User: The target is a MarR family winged helix-turn-helix transcriptional regulator from Alphaproteobacteria, and the binder is a nanobody. Both chains are numbered sequentially.
Target sequence: MAPAGLSVSQFSILSLLQAYQSLKITSLAEMLSMERTTLVRALKPLQAAGWIVAGRADSGRAFDVTLSPSGDAKVAEAIPLWKSAQDAFEREVGQDRAVRIRDEILELNLGG
Starting nanobody: EVQLVESGGGLVQAGGSLRLSCVASGIITDSNAMAWYRQPPGNERDWVATIYYDMTYYADSVKGRFTVSRDNAKNTLYLQMNSLEPEDTATYYCWDRRNNIWGQGTLVTVSS

Co-folded model of the target and the binder:
């Protein structure tokens, strides 16, 4: 299920950016356990959708990623939908198992 | 007005486990990102884990061994540390993103 039309990876990226306001791409990659090149590719559709604003493209070291106002609204829409989907899944399989399954899926999707 | 107090540190043998607690003096909510950082002796403070709503993120060096969680009813953030290694030796700090405040730290020493 893709709450709010977001993949697990897209939801993780956008929600982490909402939590921290702004992150350098290297910090974002570390926190998501993604290789930098993989993250750059994952950010492109989010930027095309207008949900993120990226800093200077010619230097990864100075490359900051922030949510745009529309990105912030998208995350705000997605969080309760994601919570509802998670709660329903936990009722089906139990909280401990649901957390393990979600973490396994997230690691596969983020390459870490 | 939130103050953070970490506890649970101590001396432990390699391979052992510890559970750290961080008690907040004020109300914490899911919409407030909270994190654990650690400062090894003579080194800079490193990110360890973050929790935001039900989402958790971990540094590669601790993934699979550490689990961050929180109990909002008790205003407490936890870090369960398993399979401890000597390189985990550090002062561990709790961080509240919303108020940008740190706890005073709790020392964890892992002996070989």
């Amino acid at each position: 299920m893709a709450p709010a039309g977001l993949s697990v990876s897209q939801f993780s990226i956008l929600s982490l950016l909402q939590a921290y306001q702004s992150l350098k791409i290297t910090s974002l990659a570390e926190m998501l356990s993604m290789e930098r090149t993989t993250l750059v590719r994952a950010l492109k559709p989010l930027q095309a959708a207008g949900w993120i604003v990226a800093g200077r493209a010619d230097s990864g070291r100075a490359f900051d990623v922030t949510l745009s106002p529309s990105g912030d609204a998208k995350v705000a829409e997605a969080i309760p939908l994601w919570k509802s989907a998670q709660d329903a899944f936990e009722r089906e399989v139990g909280q401990d198992r649901a957390v393990r399954i979600r973490d396994e899926i997230l690691e596969l999707n983020l390459g870490g | 007005e939130v103050q953070l107090v970490e506890s649970g540190g101590g001396l432990v043998q390699a391979g052992g486990s510890l559970r750290l607690s961080c008690v907040a003096s004020g109300i914490i909510t899911d919409s407030n990102a909270m994190a654990w950082y650690r400062q090894p002796p003579g080194n800079e403070r490193d990110w360890v884990a973050t929790i935001y709503y039900d989402m958790t993120y971990y540094a590669d060096s601790v993934k699979g061994r550490f689990t961050v969680s929180r109990d909002n009813a008790k205003n407490t953030l936890y870090l369960q540390m398993n399979s401890l290694e000597p390189e985990d030796t550090a002062t561990y700090y709790c961080w509240d993103r919303r108020n940008n405040i740190w706890g005073q730290g709790t020392l964890v020493t892992v002996s070989s």
The structures and binding effects discussed here may be plausible, but all of them are computed, not measured. Round one combines D54H + Y57E + Y58L, all in CDR2. How does it do?

Reply: It is predicted to be strongly deleterious, so the starting design remains the incumbent. There, binder Asp54 forms a salt bridge with target Lys83, Tyr57 packs against target Leu16 and Leu32, and Tyr58 only grazes the target. The model finds no reliable pose for the variant, so its new contacts can't be read. One likely problem is Y57E, which puts a charge where the target offers two greasy leucines.

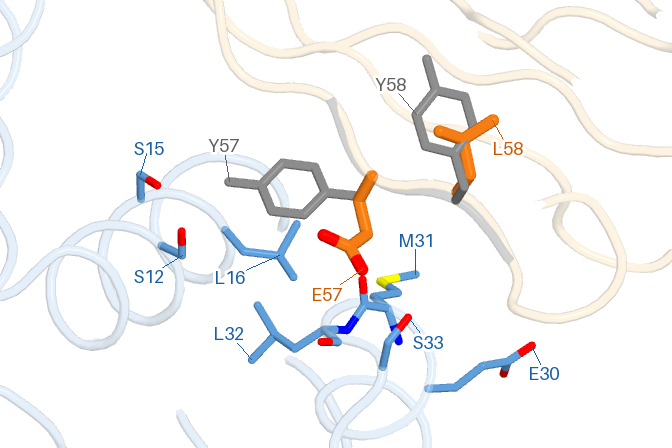
Y57E and Y58L near target Leu16, Glu30, Met31 and Leu32, with the old side chains gray, the new ones orange, the target's residues blue, and the variant laid onto the earlier pose. Throughout, dashed lines are the polar contacts of just the one model drawn; only those that persist from model to model count as bonds in the text.

User: Next is Y53E + M55E + N99R, two mutations in CDR2 and one in CDR3.

Reply: Predicted affinity decreases sharply, and the incumbent stays. Its Tyr53 packs on target Ile79 and its Met55 on target Phe11 and Ser15, while Asn99 has no steady contact. Again the variant has no trustworthy pose. Glu is a poor match for the nonpolar Ile79 and Phe11, which may be part of the trouble.

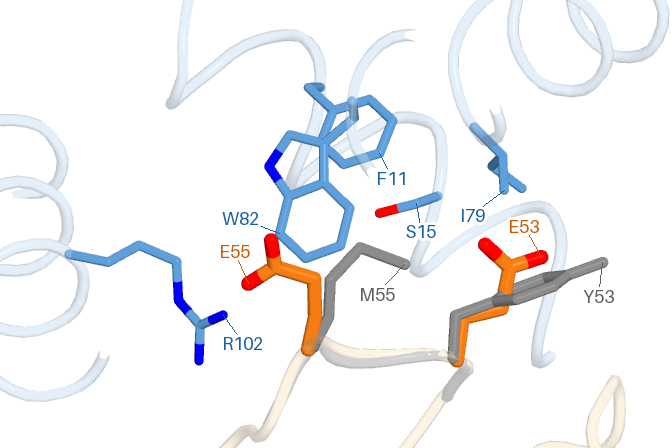
Y53E and M55E near target Phe11, Ser15, Ile79 and Trp82, with the variant laid onto the earlier pose.

User: What about A33I + Y53N + M55D, which brings in CDR1?

Reply: This one is far less likely to bind, by the model, and nothing is carried forward. In the incumbent, the small Ala33 sits against target Ala19, with Tyr53 on Ile79 and Met55 on Phe11 and Ser15. The variant's placement is too uncertain to show what replaces them. M55D probably hurts, since it swaps a nonpolar side chain for a charged one beside Phe11.

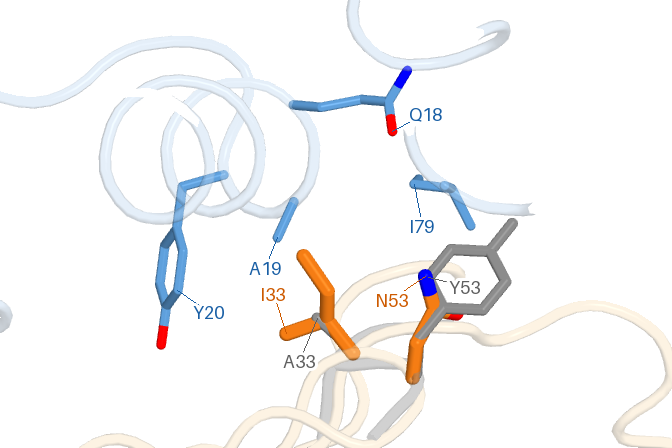
A33I and Y53N near target Gln18, Ala19, Tyr20 and Ile79, with the variant laid onto the earlier pose.

User: Then A35L + Y52W + D54E. The last of these keeps the negative charge.

Reply: It still ranks much lower than the incumbent, which is unchanged. Tyr52 there packs on target Ser15, Gln18 and Ala19 and hydrogen-bonds to Gln18. Ala35 lies at the edge of target Tyr20, and Asp54 pairs with Lys83. The prediction doesn't settle on a pose for the variant. As D54E preserves the charge, the added bulk of Leu35 or Trp52 is a possible cause, but the contacts don't prove it.

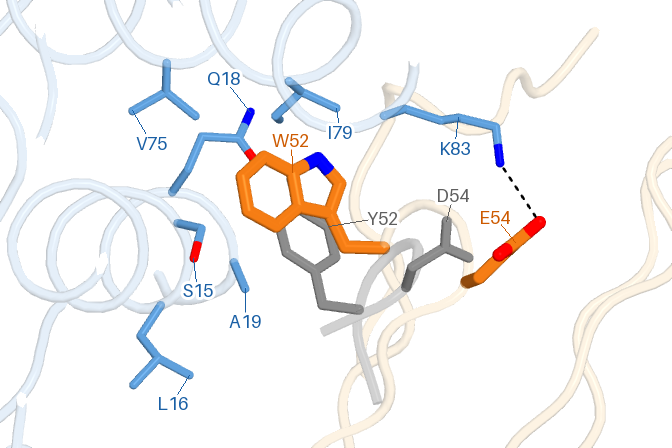
Y52W and D54E near target Gln18, Ala19, Ile79 and Lys83.

User: Round five is A33M + Y52T + M55W.

Reply: Computed binding goes down by a wide margin, and the incumbent holds. The three original residues cover neighbouring ground: Ala33 on target Ala19, Tyr52 on Ser15, Gln18 and Ala19, and Met55 on Phe11 and Ser15. None of the replacements can be placed with confidence. Y52T may contribute, because Thr is much smaller than Tyr and has no aromatic ring to cover that surface.

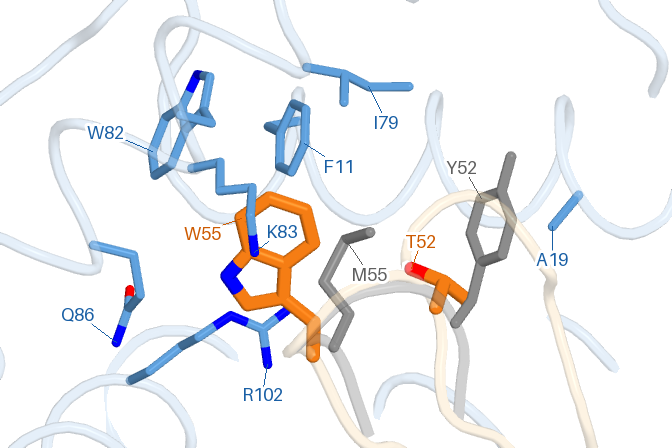
Y52T and M55W near target Phe11, Ala19, Ile79 and Trp82.

User: Now M55E + N99R + N100Y, mostly in CDR3.

Reply: The model predicts a large loss, so these mutations are dropped. Asn99 and Asn100 have no steady target contact in the incumbent, which leaves little to say about their replacements, especially without a dependable pose. Met55 does touch the target, at Phe11 and Ser15, and a charged Glu is an unfavourable substitute beside Phe11. That is the likelier weak point, though the round doesn't isolate it.

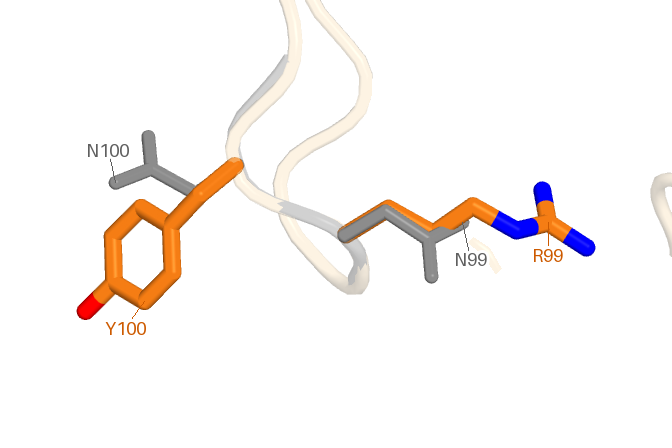
N99R and N100Y laid onto the earlier pose, with no target residue close enough to be drawn.

User: Try D54Q + Y57N + R97F.

Reply: Strongly deleterious, according to the prediction; the incumbent is kept. It loses the charge that lets Asp54 pair with target Lys83, the ring that Tyr57 lays on Leu16 and Leu32, and the hydrogen bond from Arg97 to the backbone of target Tyr20. What forms instead is unclear, as the pose is unreliable. Asn57 is small and polar, so it probably suits the two leucines badly.

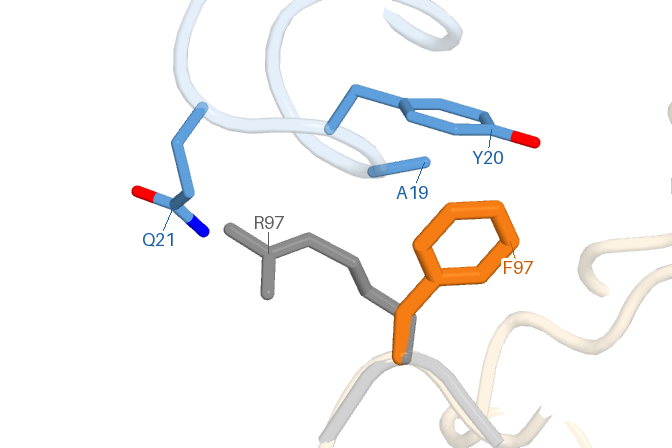
R97F near target Ala19, Tyr20 and Gln21, with the variant laid onto the earlier pose.

User: And Y52M + A59N + R97M?

Reply: Predicted affinity falls steeply, and the incumbent is untouched. Tyr52 normally combines packing with a hydrogen bond to target Gln18, Ala59 just brushes Glu30, and Arg97 bonds to the backbone of Tyr20. The variant gives no firm pose to compare. Met52 can offer bulk but not Tyr's hydroxyl, which may matter next to the polar Gln18.

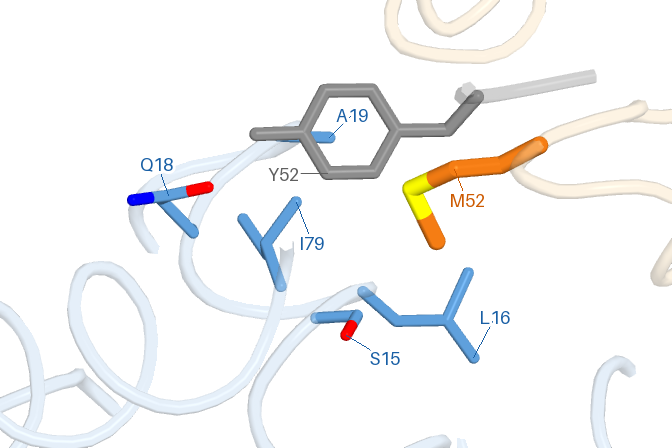
Y52M near target Ser15, Leu16, Gln18, Ala19 and Ile79.

User: How about T50A + Y52W + Y58F, all in or beside the same CDR2 surface?

Reply: It is predicted to be deleterious, though less drastically than the rounds so far, and the incumbent remains. Here the contacts can be read, in a different pose. Thr50 had packed on and hydrogen-bonded to target Tyr20; Ala50 rests on Ala19 instead. Trp52 still reaches Ser15 and Gln18 and adds Val75 and Ile79, but the hydrogen bond to Gln18 is gone. Phe58 has no steady contact. The lost polar contacts may outweigh the extra packing.

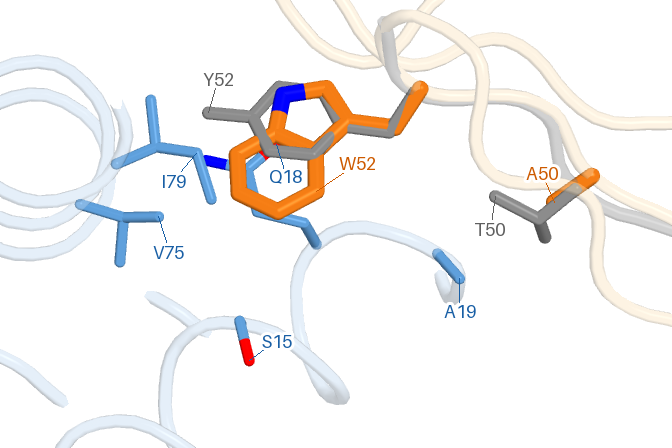
T50A and Y52W near target Ser15, Gln18, Ala19, Val75 and Ile79, with the old binder laid onto the new pose.

User: Next, D54Y + A59R + R97T.

Reply: This trio is predicted to be beneficial, and all three mutations are carried into a new incumbent. Tyr54 gives up the salt bridge with target Lys83 but packs on Phe11, Ile79, Trp82, Lys83 and Gln86, and hydrogen-bonds to the backbone of Ile79 and Lys83. Arg59 forms a salt bridge with target Glu30, and Thr97 packs on Tyr20 in place of Arg97's hydrogen bond. Met55 loses Ser15. A broad aromatic contact and a new charge pair plausibly explain the gain, but their shares can't be separated.

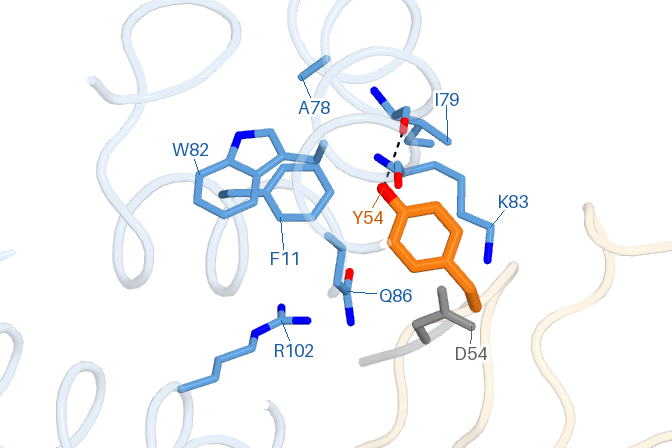
D54Y near target Phe11, Ile79, Trp82, Lys83 and Gln86.

User: From that incumbent, Y53N + Y54D + R59A.

Reply: Computed binding drops heavily, so Tyr53, Tyr54 and Arg59 all stay. The variant has no pose worth interpreting. What it puts at risk is clear enough: Tyr53 on target Ile79, Tyr54's wide contact around Phe11 and Trp82, and Arg59's salt bridge with Glu30. Ala59 has no charge to offer Glu30, which is a reasonable partial explanation.

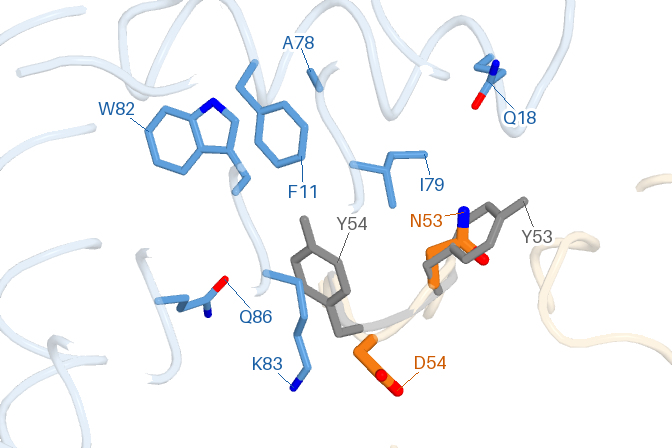
Y53N and Y54D near target Phe11, Ile79, Trp82 and Lys83, with the variant laid onto the earlier pose.

User: Y53R + M55Y + Y58F comes next.

Reply: It ranks far lower, and the incumbent survives. Oddly, the mutated positions look much the same: Arg53 still packs on target Ile79, Tyr55 still packs on Phe11, and residue 58 makes only marginal contact either way. The change shows at the unmutated Tyr54, which loses its packing on Trp82 and its hydrogen bonds to the backbone of Ile79 and Lys83. Poorer aromatic packing there may contribute, but the contacts don't fully account for so large a drop.

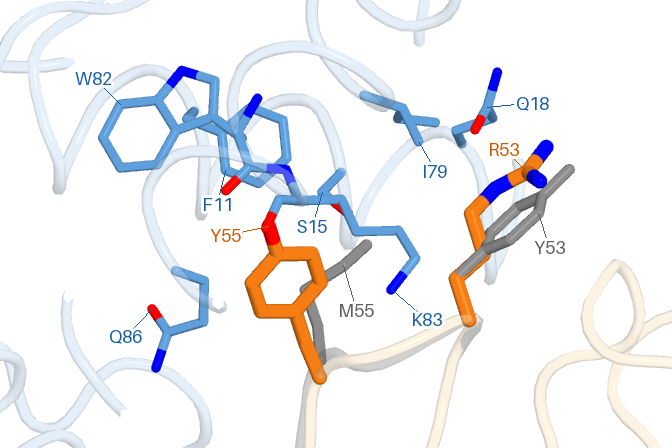
Y53R and M55Y near target Phe11, Ile79, Trp82 and Lys83.

User: Now Y54F + W95Q + T97I.

Reply: By the model, this variant is more likely to bind, and it becomes the incumbent with all three mutations. Phe54 keeps target Phe11, Trp82 and Lys83 but loses Ile79 and both backbone hydrogen bonds. Gln95 no longer touches Tyr20, whereas Ile97 still packs there. The unmutated Arg98 now packs on Tyr20 too and hydrogen-bonds to the backbone of Gln18. Phe's nonpolar ring seems adequate beside Phe11 and Trp82 without the hydroxyl, although the gain belongs to the trio.

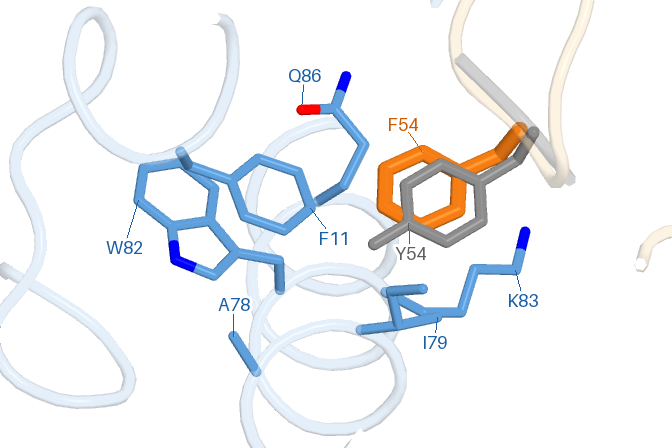
Y54F near target Phe11, Ile79, Trp82, Lys83 and Gln86.

User: Y52L + Y53A + Y57I replaces three CDR2 tyrosines at once.

Reply: Predicted affinity decreases, clearly but not catastrophically, and the tyrosines are retained. Leu52 moves to target Ser15 and Leu16, giving up the hydrogen bond to Gln18. Ala53 loses Ile79, and Ile57 trades Leu32 for Met31. Nearby, Phe54 loses Trp82 and Arg98 loses Tyr20, despite small gains by Met55 at Ser12 and Ile97 at Ala19. Ala53 is probably just too small to cover Ile79.

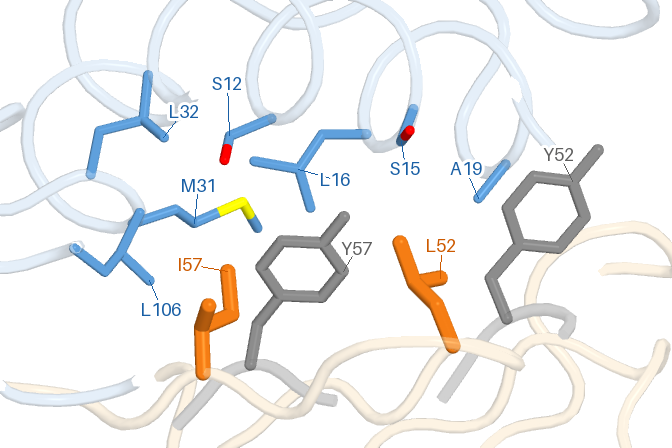
Y52L and Y57I near target Ser15, Leu16, Ala19, Met31 and Leu32.

User: What does Y53N + F54D + R98K do?

Reply: It is predicted to be severely deleterious, and the incumbent stands. Asn53 keeps its packing on target Ile79, so the visible losses lie elsewhere. Asp54 leaves Phe11 and Trp82 and only just reaches Lys83. Lys98 loses both Tyr20 and the hydrogen bond to the backbone of Gln18. A small, charged Asp is likely a poor stand-in for Phe against that aromatic pair.

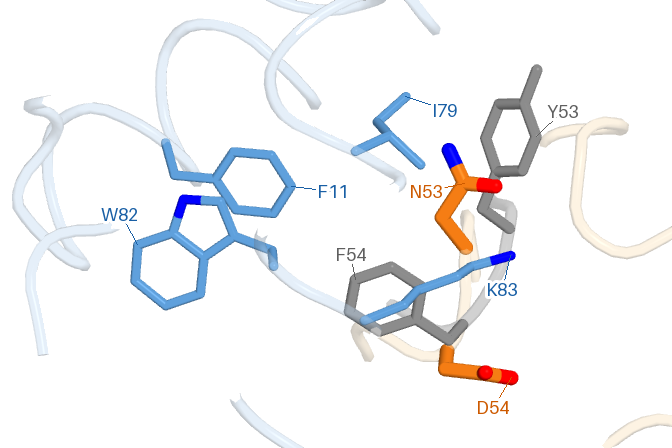
Y53N and F54D near target Phe11, Ile79, Trp82 and Lys83.

User: And Y52N + Y57M + R59E, which reverses a charge?

Reply: The model ranks it far lower, leaving the incumbent in place. Glu59 now sits near target Glu30, so a salt bridge gives way to two like charges, a probable source of repulsion. Asn52 loses Gln18 and Ala19, and Met57 exchanges Leu32 for Met31. The pose shifts as well: Ala33 loses Ala19, Met55 loses Phe11, and Asp60 loses its hydrogen bond to Ser33. A few new contacts, such as Tyr53 on Lys83, don't rescue the prediction.

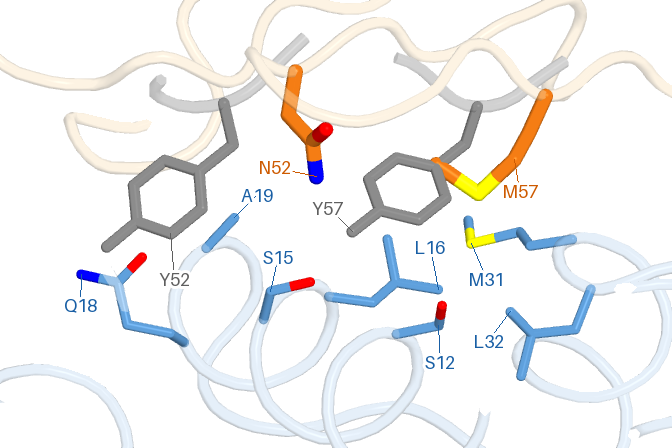
Y52N and Y57M near target Ser15, Leu16, Gln18, Met31 and Leu32.

User: Consider Y53K + M55E + I97R.

Reply: Computed binding goes down substantially, and none of it is kept. The incumbent's Tyr53, Met55 and Ile97 pack on target Ile79, Phe11 and Tyr20 respectively; the variant has no dependable pose to set against that. The acidic Glu55 is again a doubtful neighbour for Phe11. Arg97 is harder to blame, since the starting design carried it.

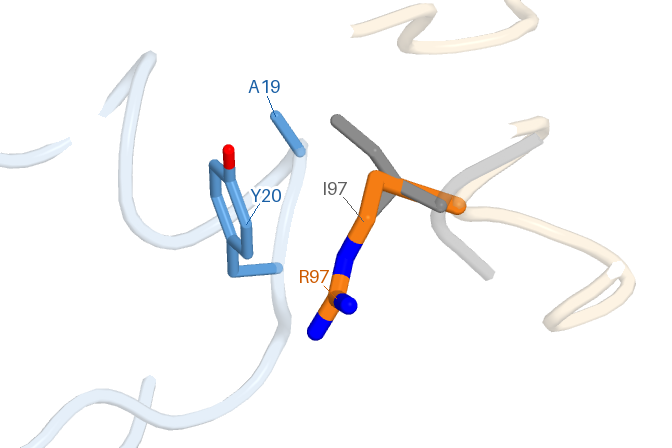
I97R near target Ala19 and Tyr20, with the variant laid onto the earlier pose.

User: A33G + Y57G + R98D?

Reply: A large predicted loss, with the incumbent unchanged. The model can't place this variant convincingly. Gly57 has no side chain with which to cover target Leu16 and Leu32, which probably costs packing. Ala33's contact with Ala19 and Arg98's contacts with Gln18 and Tyr20 are also at stake, so the blame can't be divided.

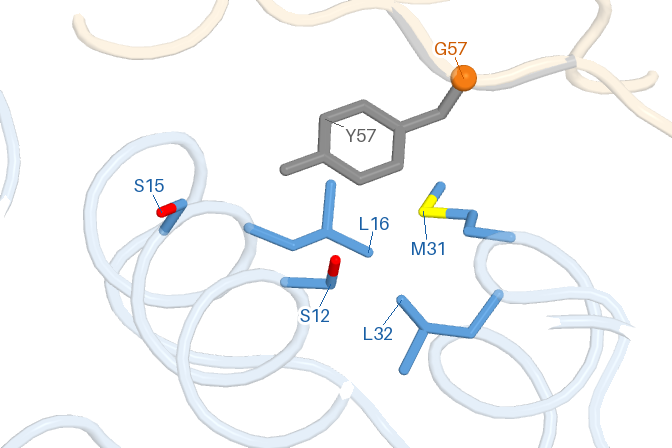
Y57G near target Ser15, Leu16, Met31 and Leu32, with the variant laid onto the earlier pose.

User: M55Y + Y57L + I97F keeps all three positions largely nonpolar.

Reply: Even so, it is much less likely to bind, by the model, and the incumbent prevails. Met55 on target Phe11, Tyr57 on Leu16 and Leu32, and Ile97 on Tyr20 are all replaced, and no credible pose emerges. Polarity doesn't offer an easy answer. Side-chain size or shape may matter, but the contacts leave the result unexplained.

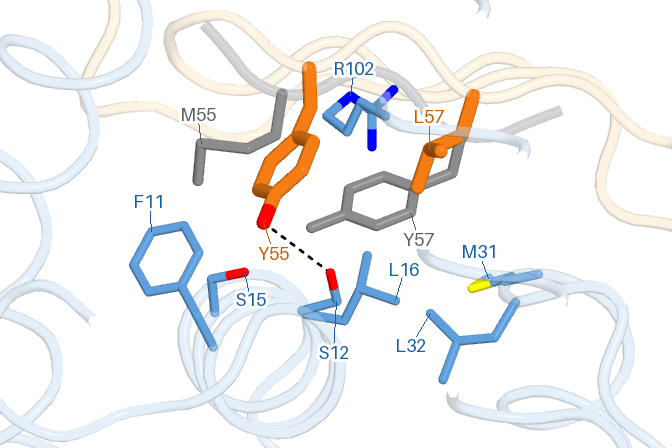
M55Y and Y57L near target Phe11, Ser15, Leu16, Met31 and Leu32.

User: Which design finishes best, and what does this target want from a binder?

Reply: The best is the last incumbent, which differs from the start by D54F + A59R + W95Q + R97I and is predicted to bind far better.
Final nanobody: EVQLVESGGGLVQAGGSLRLSCVASGIITDSNAMAWYRQPPGNERDWVATIYYFMTYYRDSVKGRFTVSRDNAKNTLYLQMNSLEPEDTATYYCQDIRNNIWGQGTLVTVSS

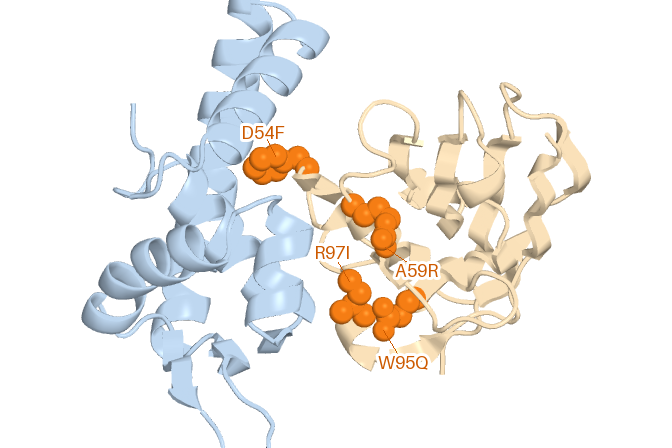
The whole final complex, with the target pale blue, the binder pale orange, and the side chains that differ from the start as orange spheres.

The predictions favor a mostly nonpolar CDR2 surface with a few well-placed polar contacts. At position 54, an aromatic side chain suits target Phe11 and Trp82: Tyr and then Phe came with the gains, while His, Glu, Gln and a return to Asp came with losses. Met55 against Phe11 and Tyr57 against Leu16 and Leu32 are best left alone, since polar, charged and other nonpolar replacements all sat in losing rounds. The same holds for Tyr53 on Ile79, and for Tyr52, which pairs packing with a hydrogen bond to Gln18.

At position 59, Arg matches the negative charge of target Glu30; avoid Glu there, and expect little from Ala or Asn. Around target Tyr20, Thr50 and Arg98 look worth keeping, and Ile97 suits the final design, although Phe97 appeared only in failures. Ala33 should probably stay small, but not as small as Gly. Position 95 seems able to do without its Trp contact.

These lessons keep their doubt: every round changed three residues together, so no single mutation has been shown to cause a gain or a loss.